Designing a nanobody against a Polyangium esterase

The target is an esterase family protein from Polyangium, possibly a single domain of it.

Target sequence: MNTEQVVVEGKDYTRTVWFIAGPQATEHPLCVFLDGEYYLERVGALPILQELIASQRIPQMSFAFVPSNGPQSRHEDFVCNDRFARFISEDLVRWARNRASTIRGERNLVCGLSLSGLASAHMTLTHPHVFSSALSQSGSFWWERKRFASLARAFPKISSRHWLSVGDQELEDNATHPPTGMRQEFTQVAGVQSAVDALKASGAKVRHHVFHGAHAFEPWRAELADALQWLCSA

The binder is a nanobody, numbered sequentially along its chain, with three binding loops called CDR1, CDR2 and CDR3.

Starting sequence: QVQLVESGGGLVQPGGSLRLSCAASRSISDFYSVGWYRQAPGKERESVASHLSSGITNYADSVKGRFTISRDNAKNTVYLQMNSLKPEDTAVYYCTTRDRFDLEESWGQGTQVTVSS

A model of the two together, with the target as the first chain:
Amino acid sequence: MNTEQVVVEGKDYTRTVWFIAGPQATEHPLCVFLDGEYYLERVGALPILQELIASQRIPQMSFAFVPSNGPQSRHEDFVCNDRFARFISEDLVRWARNRASTIRGERNLVCGLSLSGLASAHMTLTHPHVFSSALSQSGSFWWERKRFASLARAFPKISSRHWLSVGDQELEDNATHPPTGMRQEFTQVAGVQSAVDALKASGAKVRHHVFHGAHAFEPWRAELADALQWLCSA
Amino acid sequence: QVQLVESGGGLVQPGGSLRLSCAASRSISDFYSVGWYRQAPGKERESVASHLSSGITNYADSVKGRFTISRDNAKNTVYLQMNSLKPEDTAVYYCTTRDRFDLEESWGQGTQVTVSS
């Protein structure tokens, strides 16, 4: 896979993105990984994606790995932030389609873990015409006393497809998260359950995957192939 | 950032015991997890034990029943009690922390444990 580093400038954000172009001659989806540095370095996504494509478990596609801008920015950008959602869903996607005209403008995928898992699910609500599938690995759906669940229930119909996973050991509550002091009143398990229930109630296709483990890169790596295969099997 | 200072490593005969300590420069209750990794010569770094903020502990199969992780929040210290030591436990042992959600990890400098007759 040929990975290029490019600067993507949008209205409210600028990010240096790792981009992998899919087939030049065939229309194909874009799969966006938020927390792209973690997906590349800690999850080890590239070998997994190469094997999935080689074995035809997922279609050929373009990939964009969008790094975070540090811990402070993660607490701002990934918490149901409409400005960041526009950057990803509009500015990045436009840039990608200008770079590779065979990338389709709809039925694309967005992936994240922890706070970026929350952001990924949120983008299918704000930009359903761009993103139809989201991966949320141990998503932080406890955020603001489960505000995402309330947001999802306010949509009369959601037709997106979601892999929502969480470790069975993610049972901490009443925590405070540096650097901003963000409050966590509910467990990761409970937060993810609320998102599952809300999305299903509004019509989304949901795979609720409870793995054995904690909030850690190892289980996220272990499930990535199955998650992407399921998301792409619609 | 947090500074982690390990102590308690050394040379011990098979069947012996050691207790590793890890002093943290700030409250260990601020972290999602604390734990111990080890790296033997020519091998990849592996998890030995972890203690989640929820109280859950996890152990590698090779040390289960012999090693015990504990923490003292008042002293900002993490312990690894290592009993019934074997030559294959010889490694550099690293104290680790993981910050809540922001995915930052911190590592100590490591302490050598050598088990030999």

The site combines target helices bearing Y38, R42, F217 and W220 with target loops bearing Q169, E172 and H215. All structures and binding outcomes here are computational estimates, and none has been measured. Each variant is built on and compared with the running best, initially the starting design.

Should Y32S/R98H/F101Y be considered a gain-of-binding variant?

Result: No, predicted binding falls sharply. In the starting design, binder Y32 in CDR1 and R98 in CDR3 both hydrogen-bond to the backbone of target H215, while binder F101 only grazes target R74 and H75. The variant cannot be placed reliably, so its contacts are unknown and no single mutation can be blamed.

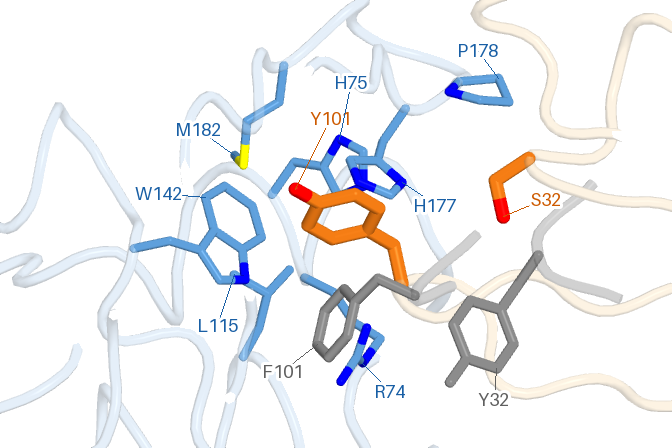
F101Y and Y32S are shown with target R74, H75, L115, W142 and H177, with old side chains gray, new ones orange and target residues blue. Only one of the repeated predictions is pictured each time, with dashes for its possible hydrogen bonds; the description keeps to bonds found in a majority of the models.

Could S54I/F101D/L103F weaken the interaction with the target?

Result: Yes, it likely weakens it greatly. Binder S54 in CDR2 starts with little contact, whereas L103 in CDR3 rests against target F217 and W220. A bulkier ring at 103 might crowd them, or a charge at 101 might be unwelcome, but the model finds no dependable pose to tell these apart.

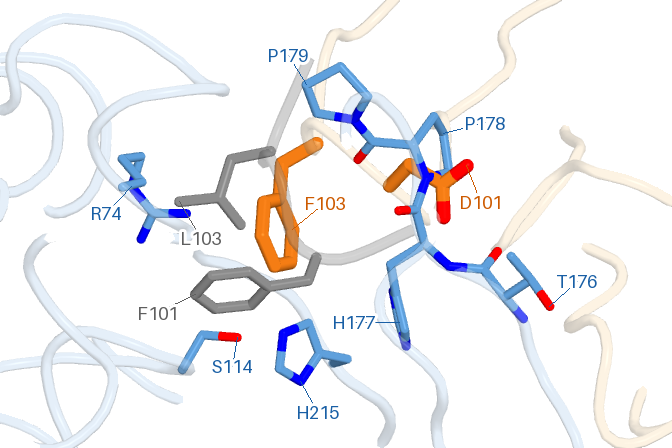
L103F and F101D are laid onto the earlier design's pose, with target R74, S114, H177 and H215.

Up, down, or flat: predicted binding after R98T/F101E/L103E?

Result: Far down. Two hydrophobic CDR3 side chains become acidic, including the leucine against target F217 and W220, and the binder's arginine at 98 is lost. Burying charge beside aromatic rings is usually costly, though the uncertain pose leaves that an inference.

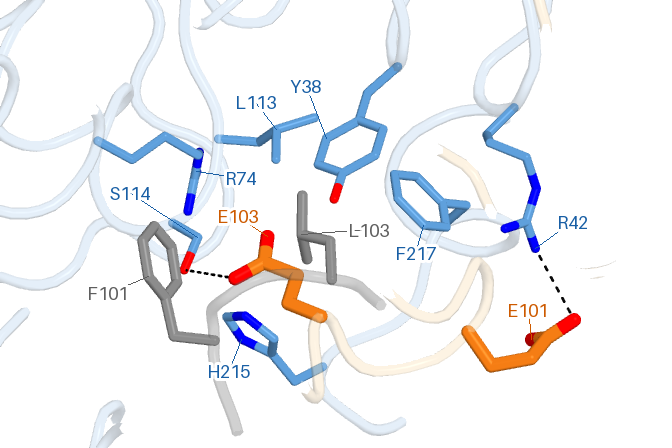
L103E and F101E are shown with target Y38, R42, R74, H215 and F217.

Should N58D count as a gain-of-binding variant?

Result: No, it is predicted to lose binding. Binder N58 in CDR2 hydrogen-bonds to target Q169. Aspartate has nearly the same shape, but it cannot donate a hydrogen bond and brings negative charge toward an acidic target loop. Either could matter, but no trustworthy pose emerges.

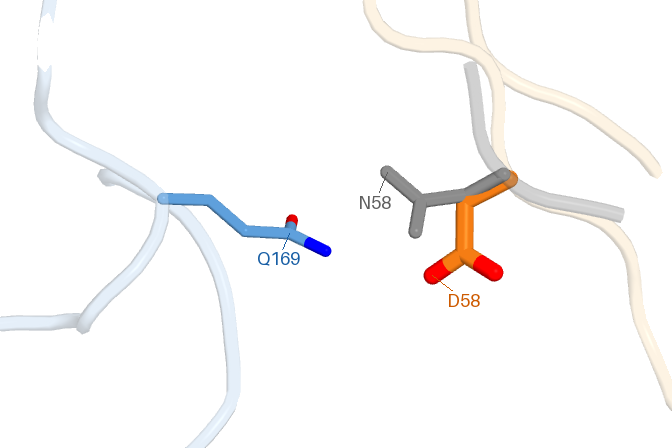
N58D is shown with target Q169.

Could R98G weaken the interaction?

Result: Yes, the predicted loss is large. Binder R98 sits near the like charge of target R42, but it also bonds to target H215 and leans on A216. Any relief from repulsion seems outweighed, perhaps because glycine loosens the base of CDR3. The variant's placement is too uncertain to confirm this.

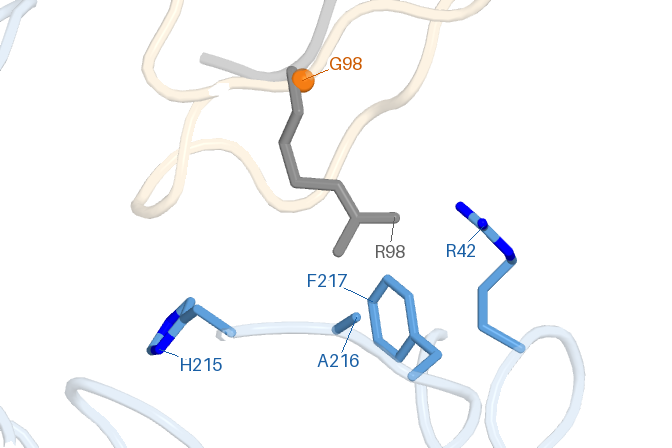
R98G is shown with target R42, H215, A216 and F217.

Is predicted binding up, down, or flat after Y32L?

Result: Flat, so the starting design remains the running best. Leucine still lies against target H215 but gives up the tyrosine's hydrogen bond there and its contact with target A214. Binder R98 also loses its bond to H215, while binder S54 settles against target L171 and E172. The tyrosine's hydroxyl appears dispensable here.

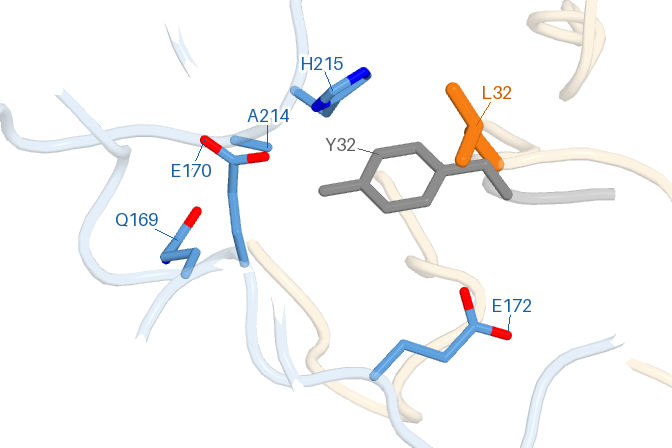
Y32L is shown with target Q169, E172, A214 and H215.

Should F101I be considered a gain-of-binding variant?

Result: Yes, it gains predicted binding and becomes the running best. Where phenylalanine only skimmed the surface, isoleucine nestles among target H75, L115, W142 and H177, and its backbone hydrogen-bonds to target R74 and S114. A compact, branched side chain seems to fit this pocket better than a ring.

Next door, binder D102 gains a salt bridge with target R74 and a hydrogen bond to H75. Binder framework residue Y37 bonds to target E218, although binder R98 lets go of target H215.

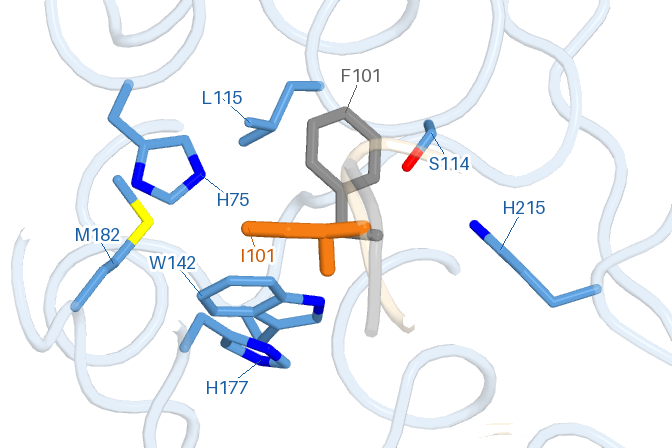
F101I is shown with target H75, S114, L115, W142 and H177.

Could S54K weaken the interaction with the target?

Result: Unlikely; the model expects it to strengthen binding, and K54 is carried forward. The serine has no lasting contact in the running best. Lysine lays its long chain against target L171 and forms a salt bridge with target D173, a natural match for this acidic loop. Binder L103 also picks up contact with target H215.

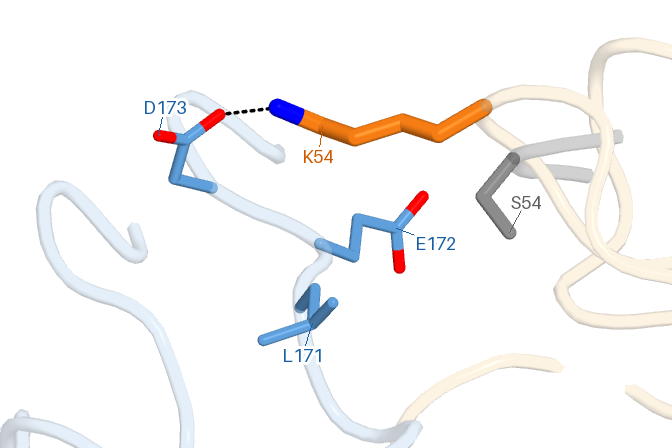
S54K is shown with target L171, E172 and D173.

Up, down, or flat: predicted binding after R98S/I101L?

Result: Down, and neither mutation is kept. Serine at binder position 98 escapes the nearby charge of target R42 but makes no steady contact. Leucine at 101 keeps the same pocket partners and backbone bonds as isoleucine. The contacts do not explain the loss, which could come from either change.

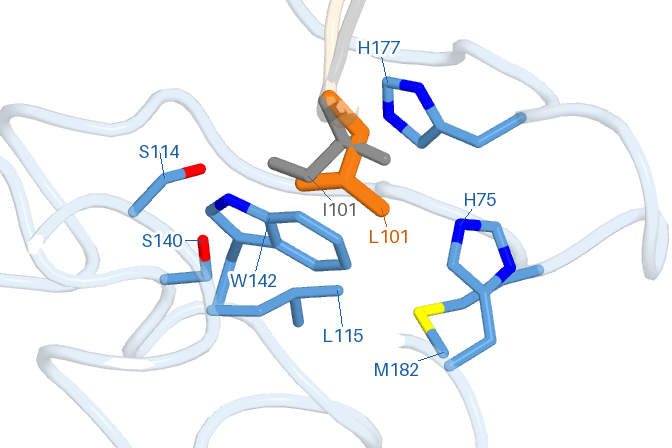
I101L is shown with target H75, S114, L115, W142 and H177.

Is E104N a gain-of-binding variant?

Result: No, predicted binding is about neutral, and E104 stays. This CDR3 position trades contact with target P71 for a hydrogen bond to target Y38, while binder R100 stops packing against target E172. The exchanges appear to cancel.

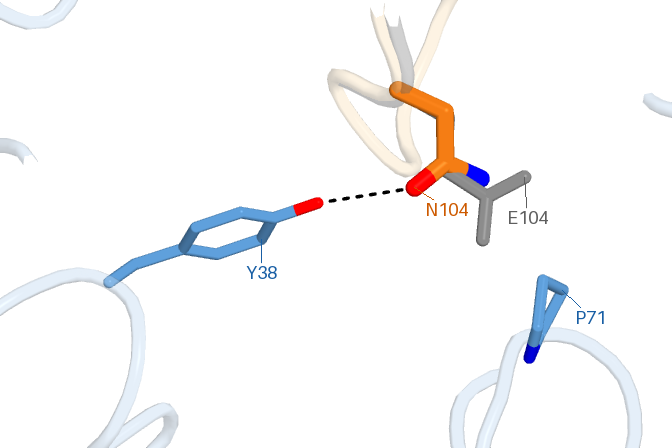
E104N is shown with target Y38 and P71.

Could Y32G/T57I weaken the interaction?

Result: Unlikely; it should strengthen it in the model, and both mutations enter the running best. Glycine gives up the tyrosine's contacts with target H215, and binder position 57 in CDR2 has no steady target contact before or after. The gains lie elsewhere: binder L52 meets target Q169, binder S53 bonds to target E172, and binder R100 forms a backbone hydrogen bond with target H215. The loops may have resettled, but neither mutation can be credited alone.

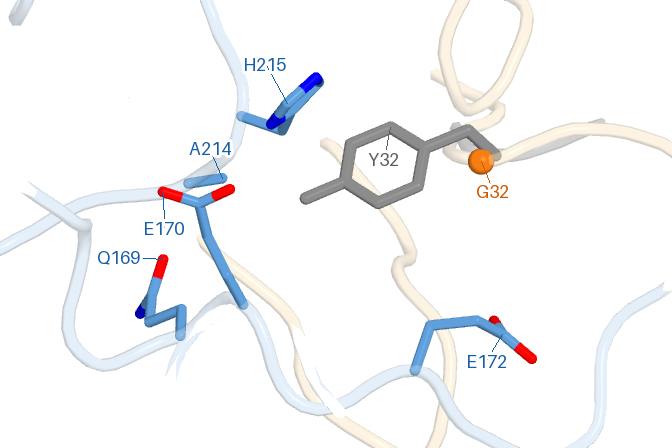
Y32G is shown with target Q169, E172, A214 and H215.

Does predicted binding go up, down, or stay flat after I101A/E104Q?

Result: Far down. Alanine at binder position 101 keeps target R74 and H177 but loses H75, L115, W142 and the backbone bond to S114. Glutamine at 104 leaves target P71 and only brushes Y38, and binder R100 loses its backbone bond to target H215. Since an amide at 104 was tolerated earlier, the emptied pocket is the likelier cause.

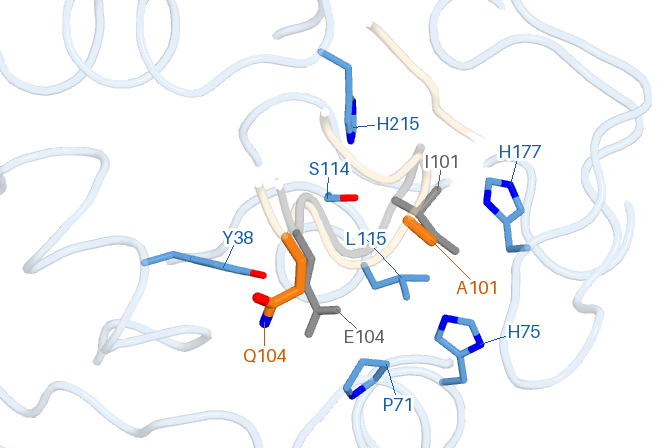
I101A and E104Q are shown with target Y38, P71, H75, L115 and H177.

Should L52G/R98K/L103F be considered a gain-of-binding variant?

Result: No, predicted binding drops steeply, with no credible pose. Glycine removes the CDR2 side chain resting on target Q169, and lysine replaces an arginine that now makes little contact. Phenylalanine replaces a leucine fitted among target Y38, H215, F217 and W220. Both variants containing L103F fare badly, but neither isolates it.

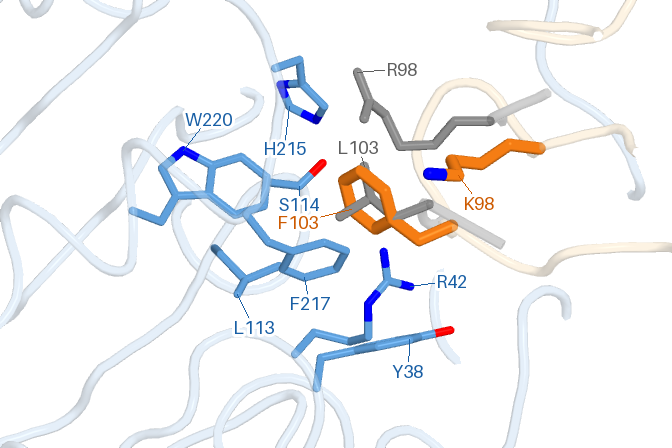
L103F and R98K are shown with target Y38, R42, H215, F217 and W220.

Could G32Y/R98L/R100L weaken the interaction with the target?

Result: Unlikely; predicted binding improves, and all three mutations are kept. The restored binder Y32 again packs and hydrogen-bonds at target H215. Binder L100 gives up the arginine's salt bridge with target E172, yet lies against E172, H177 and H215 and retains the backbone bond. Binder L98 makes little contact, while binder Y37 now bonds to target R42 and E218.

Binder L52 loses target Q169 and binder L103 loses target H215. Neither arginine appears essential in this setting, though the credit cannot be divided.

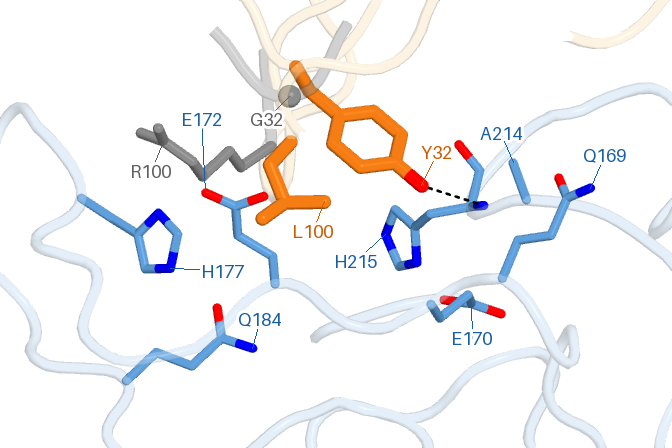
R100L and G32Y are shown with target Q169, E172, H177, A214 and H215.

This last variant is the overall best, with a confidently modelled interface and far better predicted binding than the start. It carries S54K/T57I/R98L/R100L/F101I, with tyrosine back at position 32.

Final sequence: QVQLVESGGGLVQPGGSLRLSCAASRSISDFYSVGWYRQAPGKERESVASHLSKGIINYADSVKGRFTISRDNAKNTVYLQMNSLKPEDTAVYYCTTLDLIDLEESWGQGTQVTVSS

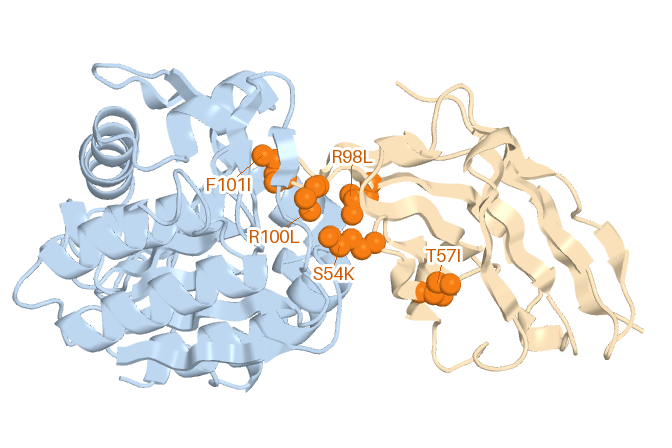
The whole final complex is shown with the target pale blue, the binder pale orange and side chains that differ from the start as orange spheres.

The predictions favor an interface centered on CDR3. Binder position 101 is best served by isoleucine in the pocket of target H75, L115, W142 and H177. Around it, the favored design places leucine at 100 against target H177 and H215, aspartate at 102 against R74, leucine at 103 against Y38, F217 and W220, and glutamate at 105 against R42.

In CDR2, the predictions favor lysine at 54 facing target D173, with S53 and N58 hydrogen-bonding to target E172 and Q169. Binder framework residues Y37 and E44 add polar contacts with target E218 and R221, respectively. Binder positions 32 and 104 appear more forgiving.

The clearest changes to avoid, on these predictions, are aspartate at binder position 58 and glycine at 98. Alanine or acids at 101, and phenylalanine or glutamate at 103, also look unfavorable, although they are tested only alongside other mutations.